# Side-chain edits in a minibinder directed at an antibiotic biosynthesis monooxygenase

The site on this antibiotic biosynthesis monooxygenase from Polymorphobacter posed a problem of mixed chemistry. A binder had to cover nonpolar helical surface, accommodate the charged and polar groups scattered across it, and meet the exposed backbone of a glycine-rich loop beside a strand. All structures and binding outcomes described here were predicted from modeled complexes, and none was measured.

Target sequence: MIIIIARAEVDPEALEIVEAAMAKMMRATWEEPGCISYSMAVEDRERGIISVVERWEDEAAIKRHFAMPHMAIFNAAVAGHGRSMDAKMYDAANERALPA

Starting minibinder, 70 residues: ELEELEEEMERMMREALDEAGEEDELKVFMYFYLFAFIAGAGKGKEFAARLAYKFQQVFAEHLEEREERR

Folding the sequences together gives this model.
Amino acid sequence: MIIIIARAEVDPEALEIVEAAMAKMMRATWEEPGCISYSMAVEDRERGIISVVERWEDEAAIKRHFAMPHMAIFNAAVAGHGRSMDAKMYDAANERALPA
Amino acid sequence: ELEELEEEMERMMREALDEAGEEDELKVFMYFYLFAFIAGAGKGKEFAARLAYKFQQVFAEHLEEREERR
């Protein structure tokens, strides 16, 4: 399993546009083979901070995700509104619930 | 002029993907995507969107070509 943890800064005045694009992107991504979970949310509206957490079965699923038409639509919608991005990929195994 | 820049960026991305091997393809994609995400503001948002779309197409074509070679 691959976990992606990302944080992006966008222009705060563009948040309505960015949020609309995020919602469409998440709904389409949830239907992809190999997507375990996919979440993008506004963490700090005044600063334009977006928090992203993704879980994928493997890297091949991530590559297919980046080639999907809804990814192109999302990328075009948010292009030019970005200020920064940090994204990390992690290999993860042996998932278990927090103790009750 | 912006059309010439777009064509140059496309060529650069295709060359980088050809050289990268499978383990570095995501790194190449993320590099070009980040350029469209951030740098496009200086060239206009419409141009940034065109770059983002182009880079996506280049990546998708690259993956399809690799599958056809198998």
């Amino acid at each position: 399993m691959i976990i992606i943890i990302a944080r992006a800064e966008v222009d705060p005045e563009a948040l309505e546009i960015v949020e609309a694009a995020m919602a469409k992107m998440m709904r389409a991504t949830w239907e992809e083979p190999g997507c375990i979970s996919y979440s993008m949310a506004v963490e700090d509206r005044e600063r334009g901070i977006i928090s992203v957490v993704e879980r994928w079965e493997d890297e091949a699923a991530i590559k297919r995700h980046f080639a999907m038409p809804h990814m192109a639509i999302f990328n075009a919608a948010v292009a030019g509104h970005g200020r920064s991005m940090d994204a990390k990929m992690y290999d993860a195994a042996n998932e278990r619930a927090l103790p009750a | 002029e912006l059309e010439e820049l777009e064509e140059e960026m496309e060529r650069m991305m295709r060359e980088a993907l050809d050289e990268a091997g499978e383990e570095d393809e995501l790194k190449v994609f993320m590099y070009f995507y980040l350029f469209a995400f951030i740098a496009g503001a200086g060239k206009g948002k419409e141009f940034a969107a065109r770059l983002a779309y182009k880079f996506q197409q280049v990546f998708a074509e690259h993956l399809e070509e690799r599958e056809e070679r198998r």

The binder faced the target with its second and third helices. From the second, Leu26, Phe29 and Met30 met target Phe66, while Phe37 lay by target Val78 and the loop at Gly80. The third ran along the target surface from His81 to Lys63. Each round edited the binder and compared the result with the best design so far, called the reference.

## Round 1

Phenylalanine in place of Leu26, leucine in place of Phe37 and phenylalanine in place of Tyr53 gave far lower predicted affinity. No reliable pose was obtained. Leu26 had fitted among target Glu59, Ile62, Lys63, Phe66 and Met89, Phe37 among Ala8, Val10, Val78, Gly82 and Met85, and Tyr53 against Ala72. Crowding the first site or underfilling the second could have been responsible, but the effects were not separable.

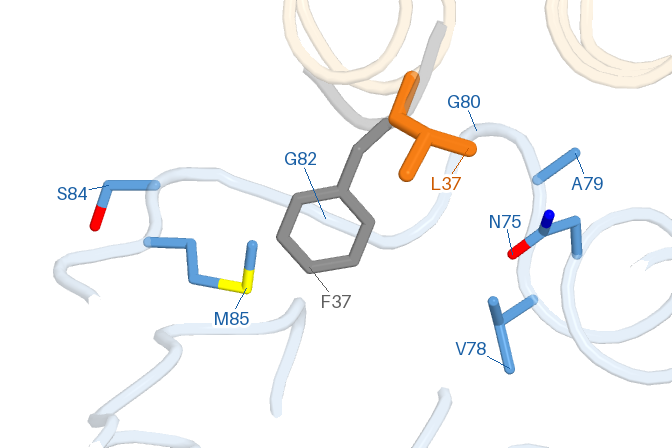
Leucine in place of Phe37 near target Val78, Gly82 and Met85, with the old side chain gray, the new one orange and target residues blue. Each close-up shows one of several predicted models, with close polar atoms joined by dashes; the discussion ignores those that don't recur across predictions.

## Round 2

With phenylalanine in place of Ile38, the binder was predicted to bind more weakly. Isoleucine had touched target Arg83 and Ser84, whereas the ring reached only Ser84. Neighboring Phe37 lost its contact with target Val10 and its backbone hydrogen bonds to Gly80 and Gly82, suggesting that, in this sequence, the ring disturbed the fit against the loop.

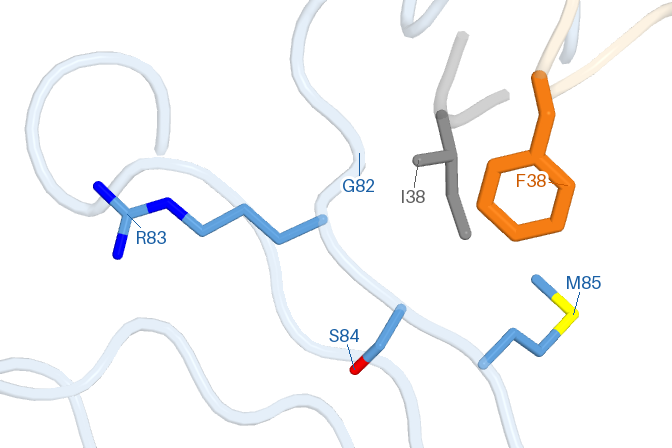
Phenylalanine in place of Ile38 beside target Arg83 and Ser84.

## Round 3

Valine in place of Ala60 was favored by the calculation and entered the reference. Both residues rested on target Ala67, which the larger valine may have covered more fully. That gain apparently outweighed the loss of contact between target Lys63 and the binder's Phe59 and Leu63.

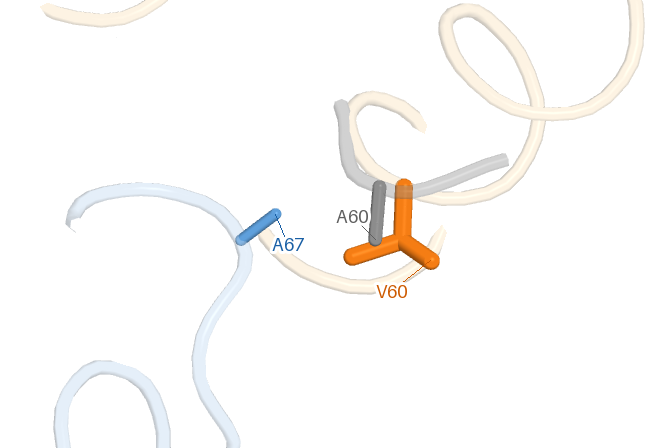
Valine in place of Ala60 next to target Ala67.

## Round 4

Aspartate in place of Glu25 lowered the predicted affinity. The salt bridge to target Lys63 survived, but binder Ile38 and Ala41 lost contact with target Ser84 and Gly80, respectively. Maintaining the charge pair with a shorter side chain may have shifted the binder.

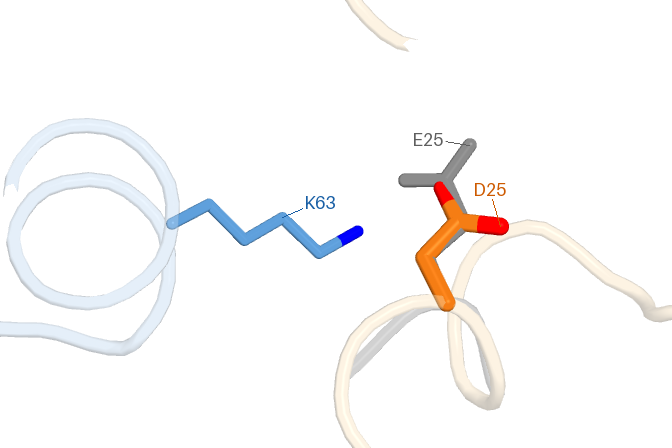
Aspartate in place of Glu25 with target Lys63.

## Round 5

A design with serine in place of Glu25, isoleucine in place of Phe29 and glutamate in place of Tyr53 was disfavored by the calculation. Serine forfeited the salt bridge to target Lys63. Isoleucine still met target Phe66, while glutamate kept Ala76 but lost Ala72. Both the missing charge pair and a carboxylate on a nonpolar patch were plausible costs.

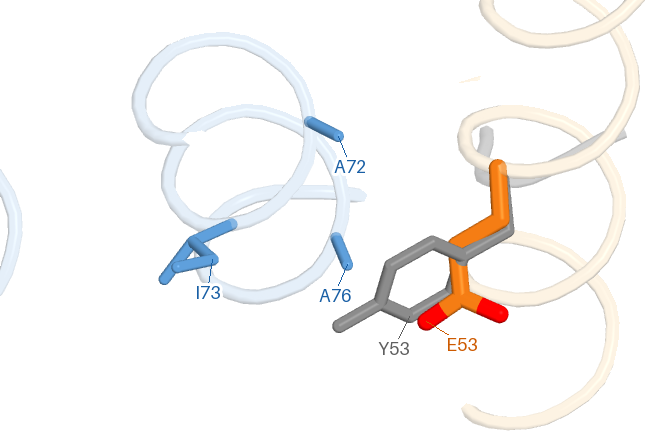
Glutamate in place of Tyr53 near target Ala72, Ile73 and Ala76.

## Round 6

Glycine in place of Ala52 was predicted to weaken binding greatly. The alanine methyl group had sat against target Asn75, and glycine made no lasting contact, although binder Tyr33 gained a hydrogen bond to Asn75. The penalty probably combined lost close packing with glycine's poor ability to stabilize a helix.

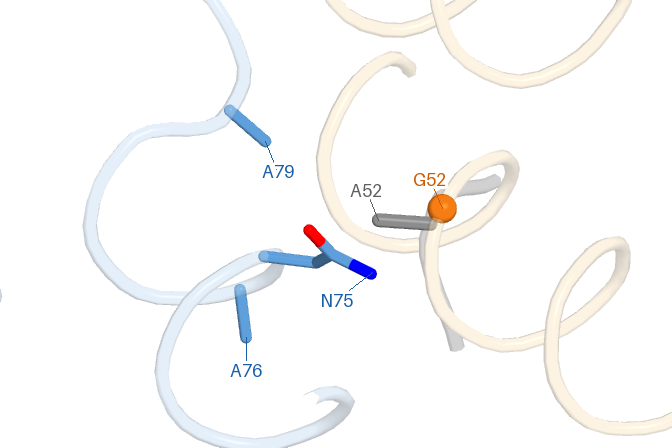
Glycine in place of Ala52 opposite target Asn75, Ala76 and Ala79.

## Round 7

Lysine in place of Met30 gave lower predicted affinity. Contact with target Phe66 was exchanged for a hydrogen bond to the backbone of Ala87. That bond seemingly did not repay the loss of nonpolar packing and the cost of drawing a charge out of water.

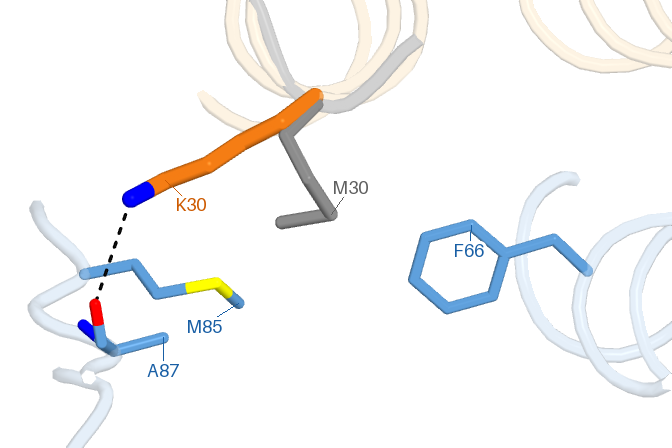
Lysine in place of Met30 near target Phe66 and Ala87.

## Round 8

With aspartate in place of Glu22, histidine in place of Phe37 and glycine in place of Ala48, the design was strongly disfavored by the calculation. Its position on the target was uncertain. Previously, Glu22 had made a backbone hydrogen bond with target Lys63, and Ala48 had touched Ala79. A polar ring in the largely nonpolar pocket of Phe37 was a likely liability, though not an isolated one.

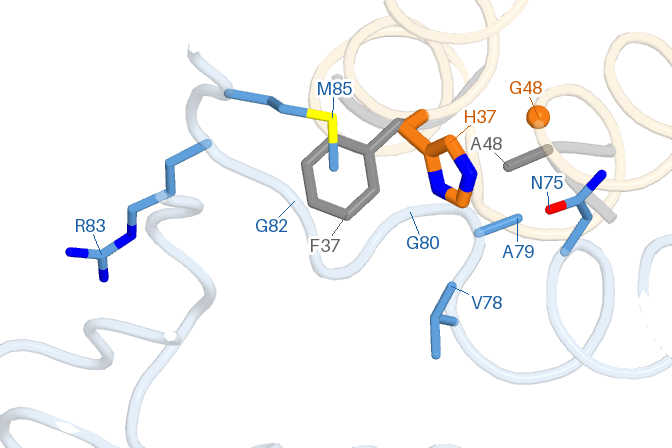
Histidine in place of Phe37 and glycine in place of Ala48 near target Val78, Ala79 and Met85.

## Round 9

Aspartate in place of Glu22, phenylalanine in place of Ala49 and glutamate in place of Leu63 were together predicted to weaken binding sharply. The model gave no dependable complex. Binder Leu63 had only grazed the target, whereas Ala49 had lain against target Ala76, where a ring may have lacked room. The edit at Glu22, previously bonded to target Lys63, could also have contributed.

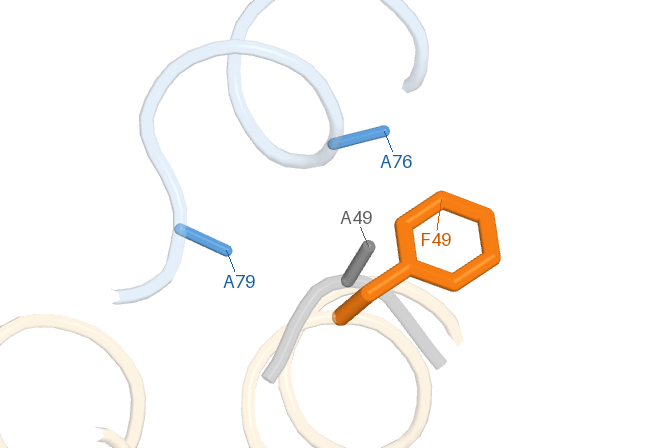
Phenylalanine in place of Ala49 facing target Ala76 and Ala79.

## Round 10

Arginine in place of Met30 was disfavored by the calculation. Like lysine, it left target Phe66 for Ala87, and the binder also lost contacts with target Ser84 and Gly80. The two results suggested that this position suited an uncharged, nonpolar chain better than a cation.

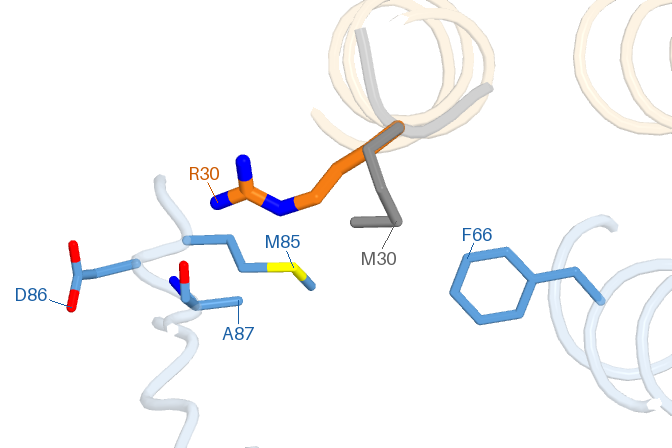
Arginine in place of Met30 near target Phe66, Met85 and Ala87.

## Round 11

For tryptophan in place of Phe37, predicted affinity was lower. The indole retained the pocket contacts and added packing and a hydrogen bond at target Ser84. However, the backbone hydrogen bonds from binder residues 36 and 37 to target Gly80 and Gly82 disappeared. The larger ring apparently pushed the binder off the loop, at a cost that new contacts elsewhere did not offset.

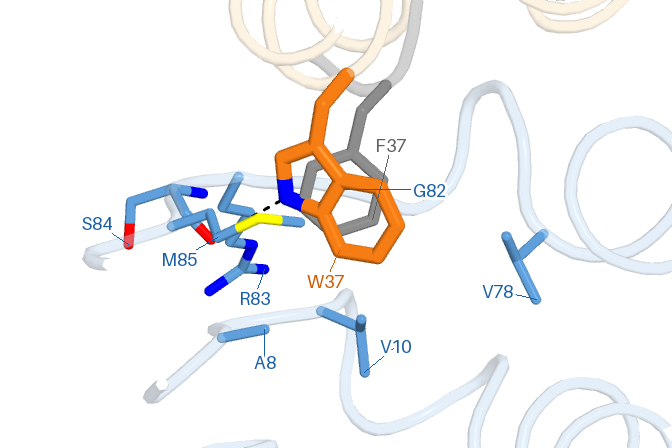
Tryptophan in place of Phe37 among target Ala8, Val10, Val78, Ser84 and Met85.

## Round 12

The combination of valine in place of Met30, valine in place of Phe37 and isoleucine in place of Leu63 was predicted to bind far more weakly. No convincing pose emerged. The shorter valines may have failed to reach target Phe66 and to fill the pocket by Val78, and all three new residues were β-branched, which tends to suit helices less well.

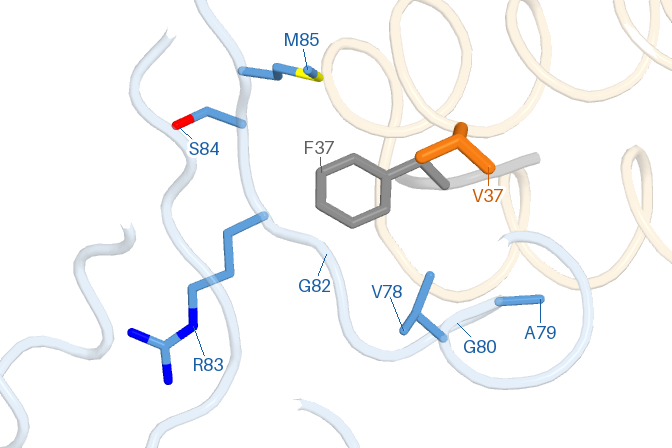
Valine in place of Phe37 near target Val78, Gly82 and Met85.

## Round 13

Leucine in place of Glu25, glycine in place of Ala36 and glycine in place of Ala48 reduced the predicted affinity. Leucine could not form the salt bridge to target Lys63. Position 36 lost its backbone hydrogen bond to target Gly80, and position 48 now only skimmed Ala79. Each edit removed an interaction, so none could be singled out.

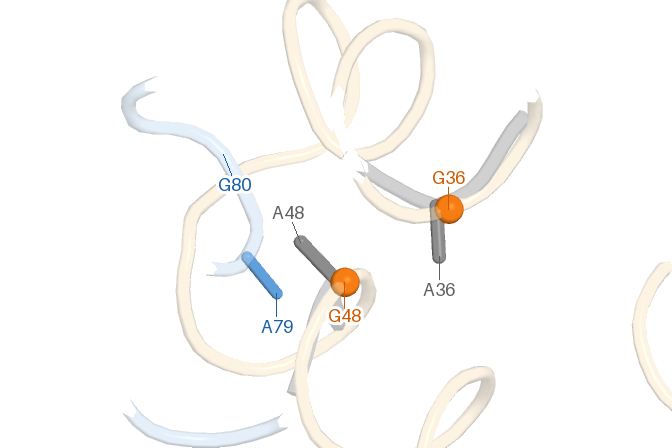
Glycines in place of Ala36 and Ala48 beside target Ala79 and Gly80.

## Round 14

With isoleucine in place of Leu26, tyrosine in place of Phe29 and arginine in place of Lys45, the binder was predicted to bind more tightly. All three were carried forward. Isoleucine kept leucine's partners and restored contact with target Met89. Tyrosine stayed on target Phe66, reached Met71 and hydrogen-bonded to Asn75. Where lysine had only touched target His81, arginine formed a salt bridge with Asp11 and hydrogen bonds to His81 and the Gly80 backbone. Polar bonds added without sacrificing packing plausibly explained the joint gain.

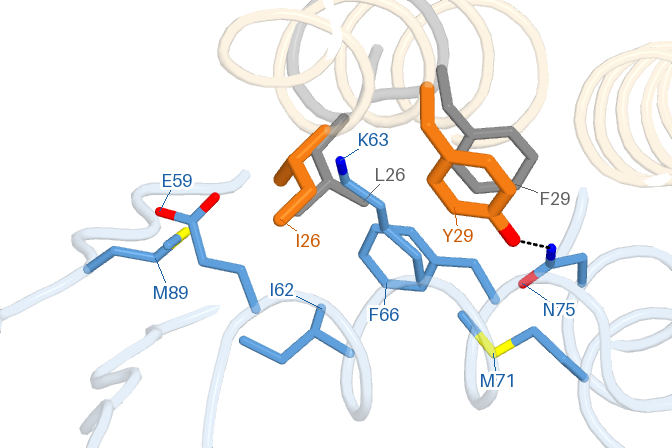
Isoleucine in place of Leu26 and tyrosine in place of Phe29 near target Ile62, Phe66, Asn75 and Met89.

## Round 15

Aspartate in place of Glu25, lysine in place of Arg45 and isoleucine in place of Ala49 yielded lower predicted affinity. Aspartate still paired with target Lys63, and isoleucine still met Ala76. Lysine hydrogen-bonded to target His81 and the backbone of Ala77 and Ala79, but lacked the bridge to Asp11. Because the aspartate had already been disfavored alone, the result did not establish a preference at position 45.

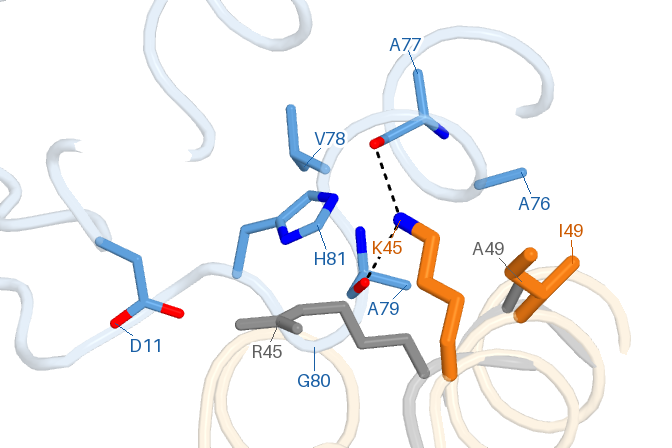
Lysine in place of Arg45 and isoleucine in place of Ala49 near target Asp11, Ala76 and His81.

## Round 16

Methionine in place of Leu63 left the predicted affinity essentially unchanged, and the reference kept leucine. Both side chains leaned on target Lys63, consistent with a peripheral position that accepted either nonpolar shape.

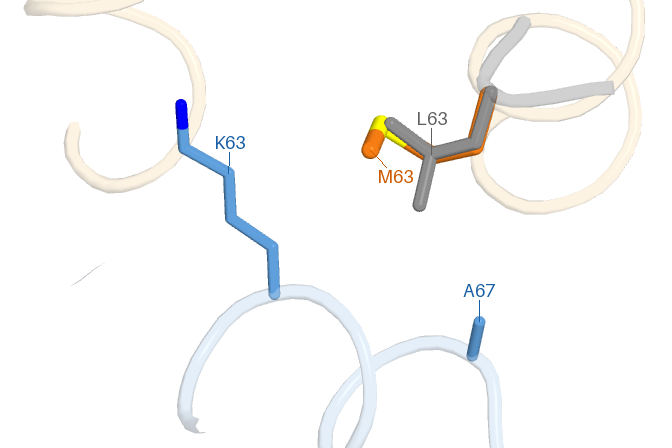
Methionine in place of binder Leu63 near target Lys63 and Ala67.

## Round 17

A variant with aspartate in place of Glu25, histidine in place of Phe37 and aspartate in place of Ala52 was heavily disfavored by the calculation. It could not be placed reliably on the target. Besides shortening the partner of target Lys63, the edits put a polar ring in the pocket and a charge where a methyl group had met target Asn75. Either might have disrupted the fit.

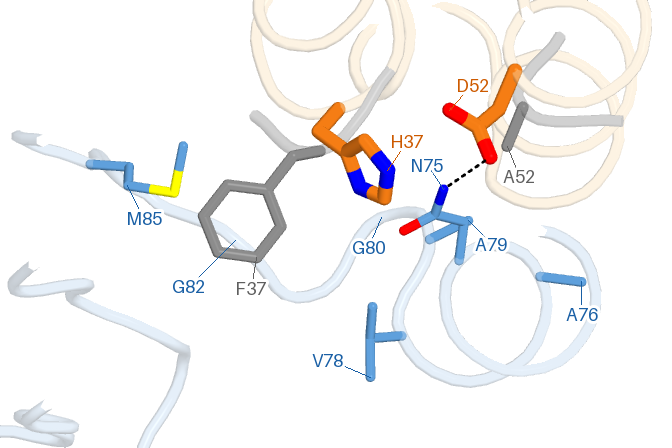
Histidine in place of Phe37 and aspartate in place of Ala52 near target Asn75, Val78 and Met85.

## Round 18

Serine in place of Gln56 raised the predicted affinity and joined the reference. Glutamine had hydrogen-bonded to target Asn75 and the backbone of Phe66 and Met68, and had touched Met71 and Ala72. Serine kept only Ala72, while binder Ala52 gained contact with target Ala76. The lost bonds did not explain the improvement, though a smaller residue may have let the helices settle closer.

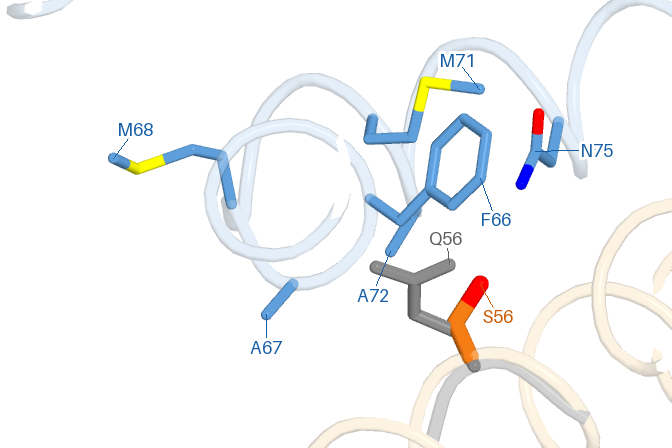
Serine in place of Gln56 near target Met71, Ala72 and Asn75.

## Round 19

Phenylalanine in place of Tyr33, phenylalanine in place of Ile38 and leucine in place of Tyr53 gave higher predicted affinity, and all were retained. Position 33 kept target Asn75 but lost Met85, and position 53 kept Ala72 and Ala76 but lost Ile73. Phe38 spread over target Gly82, Arg83 and Ser84, where isoleucine had by then touched only Arg83. The same edit had been disfavored in round 2, so either its effect depended on the surrounding sequence or its companions outweighed it.

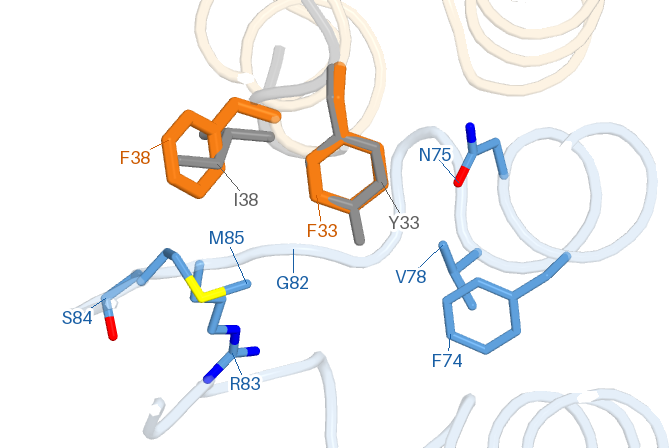
Phenylalanines in place of Ile38 and Tyr33 near target Asn75, Gly82, Arg83 and Ser84.

## The resulting design

The best design overall came from round 19 and carried Ile26, Tyr29, Phe33, Phe38, Arg45, Leu53, Ser56 and Val60. It was predicted to bind far more tightly than the starting binder, with a confidently modeled interface.

Final sequence: ELEELEEEMERMMREALDEAGEEDEIKVYMYFFLFAFFAGAGKGREFAARLALKFSQVFVEHLEEREERR

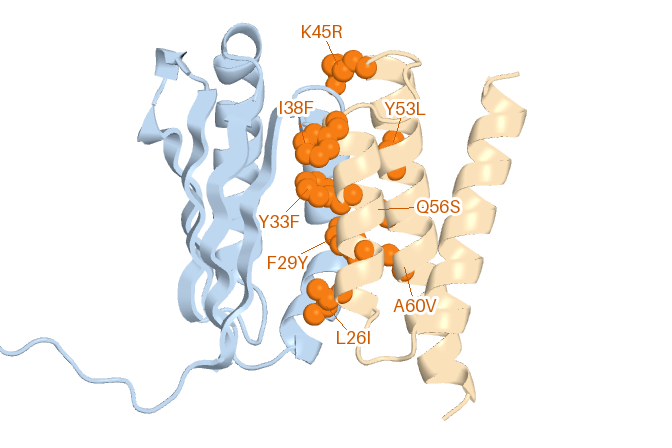
The final complex, with the target pale blue, the binder pale orange and side chains that differ from the start as orange spheres.

## What the target asked of a binder

The predictions favored phenylalanine at binder position 37, seated among target Val10, Val78 and Met85, with the binder backbone hydrogen-bonded to the Gly80–Gly82 loop. Tryptophan was disfavored there, and every design with leucine, valine or histidine lost a reliable pose, although each also carried other edits.

Around target Phe66, the calculations favored nonpolar packing from position 26 and an aromatic ring at 29, whose hydroxyl could reach Asn75. Position 30 fared better as methionine than as a cation, while glutamate at 25 was the preferred partner for target Lys63. Arginine at 45 accompanied a gain and met the target loop, but its bridge to Asp11 was absent from the final model.

Along the target's alanine-rich helical face, the favored pattern was compact: alanine at binder positions 48, 49 and 52, leucine at 53, valine at 60 and serine at 56, which hydrogen-bonded to target Asn75 in the final model. The predictions argued against glycine in the contacting helices, most clearly at 52, and against gaining polar contacts at the expense of nonpolar packing or the backbone bonds to the loop.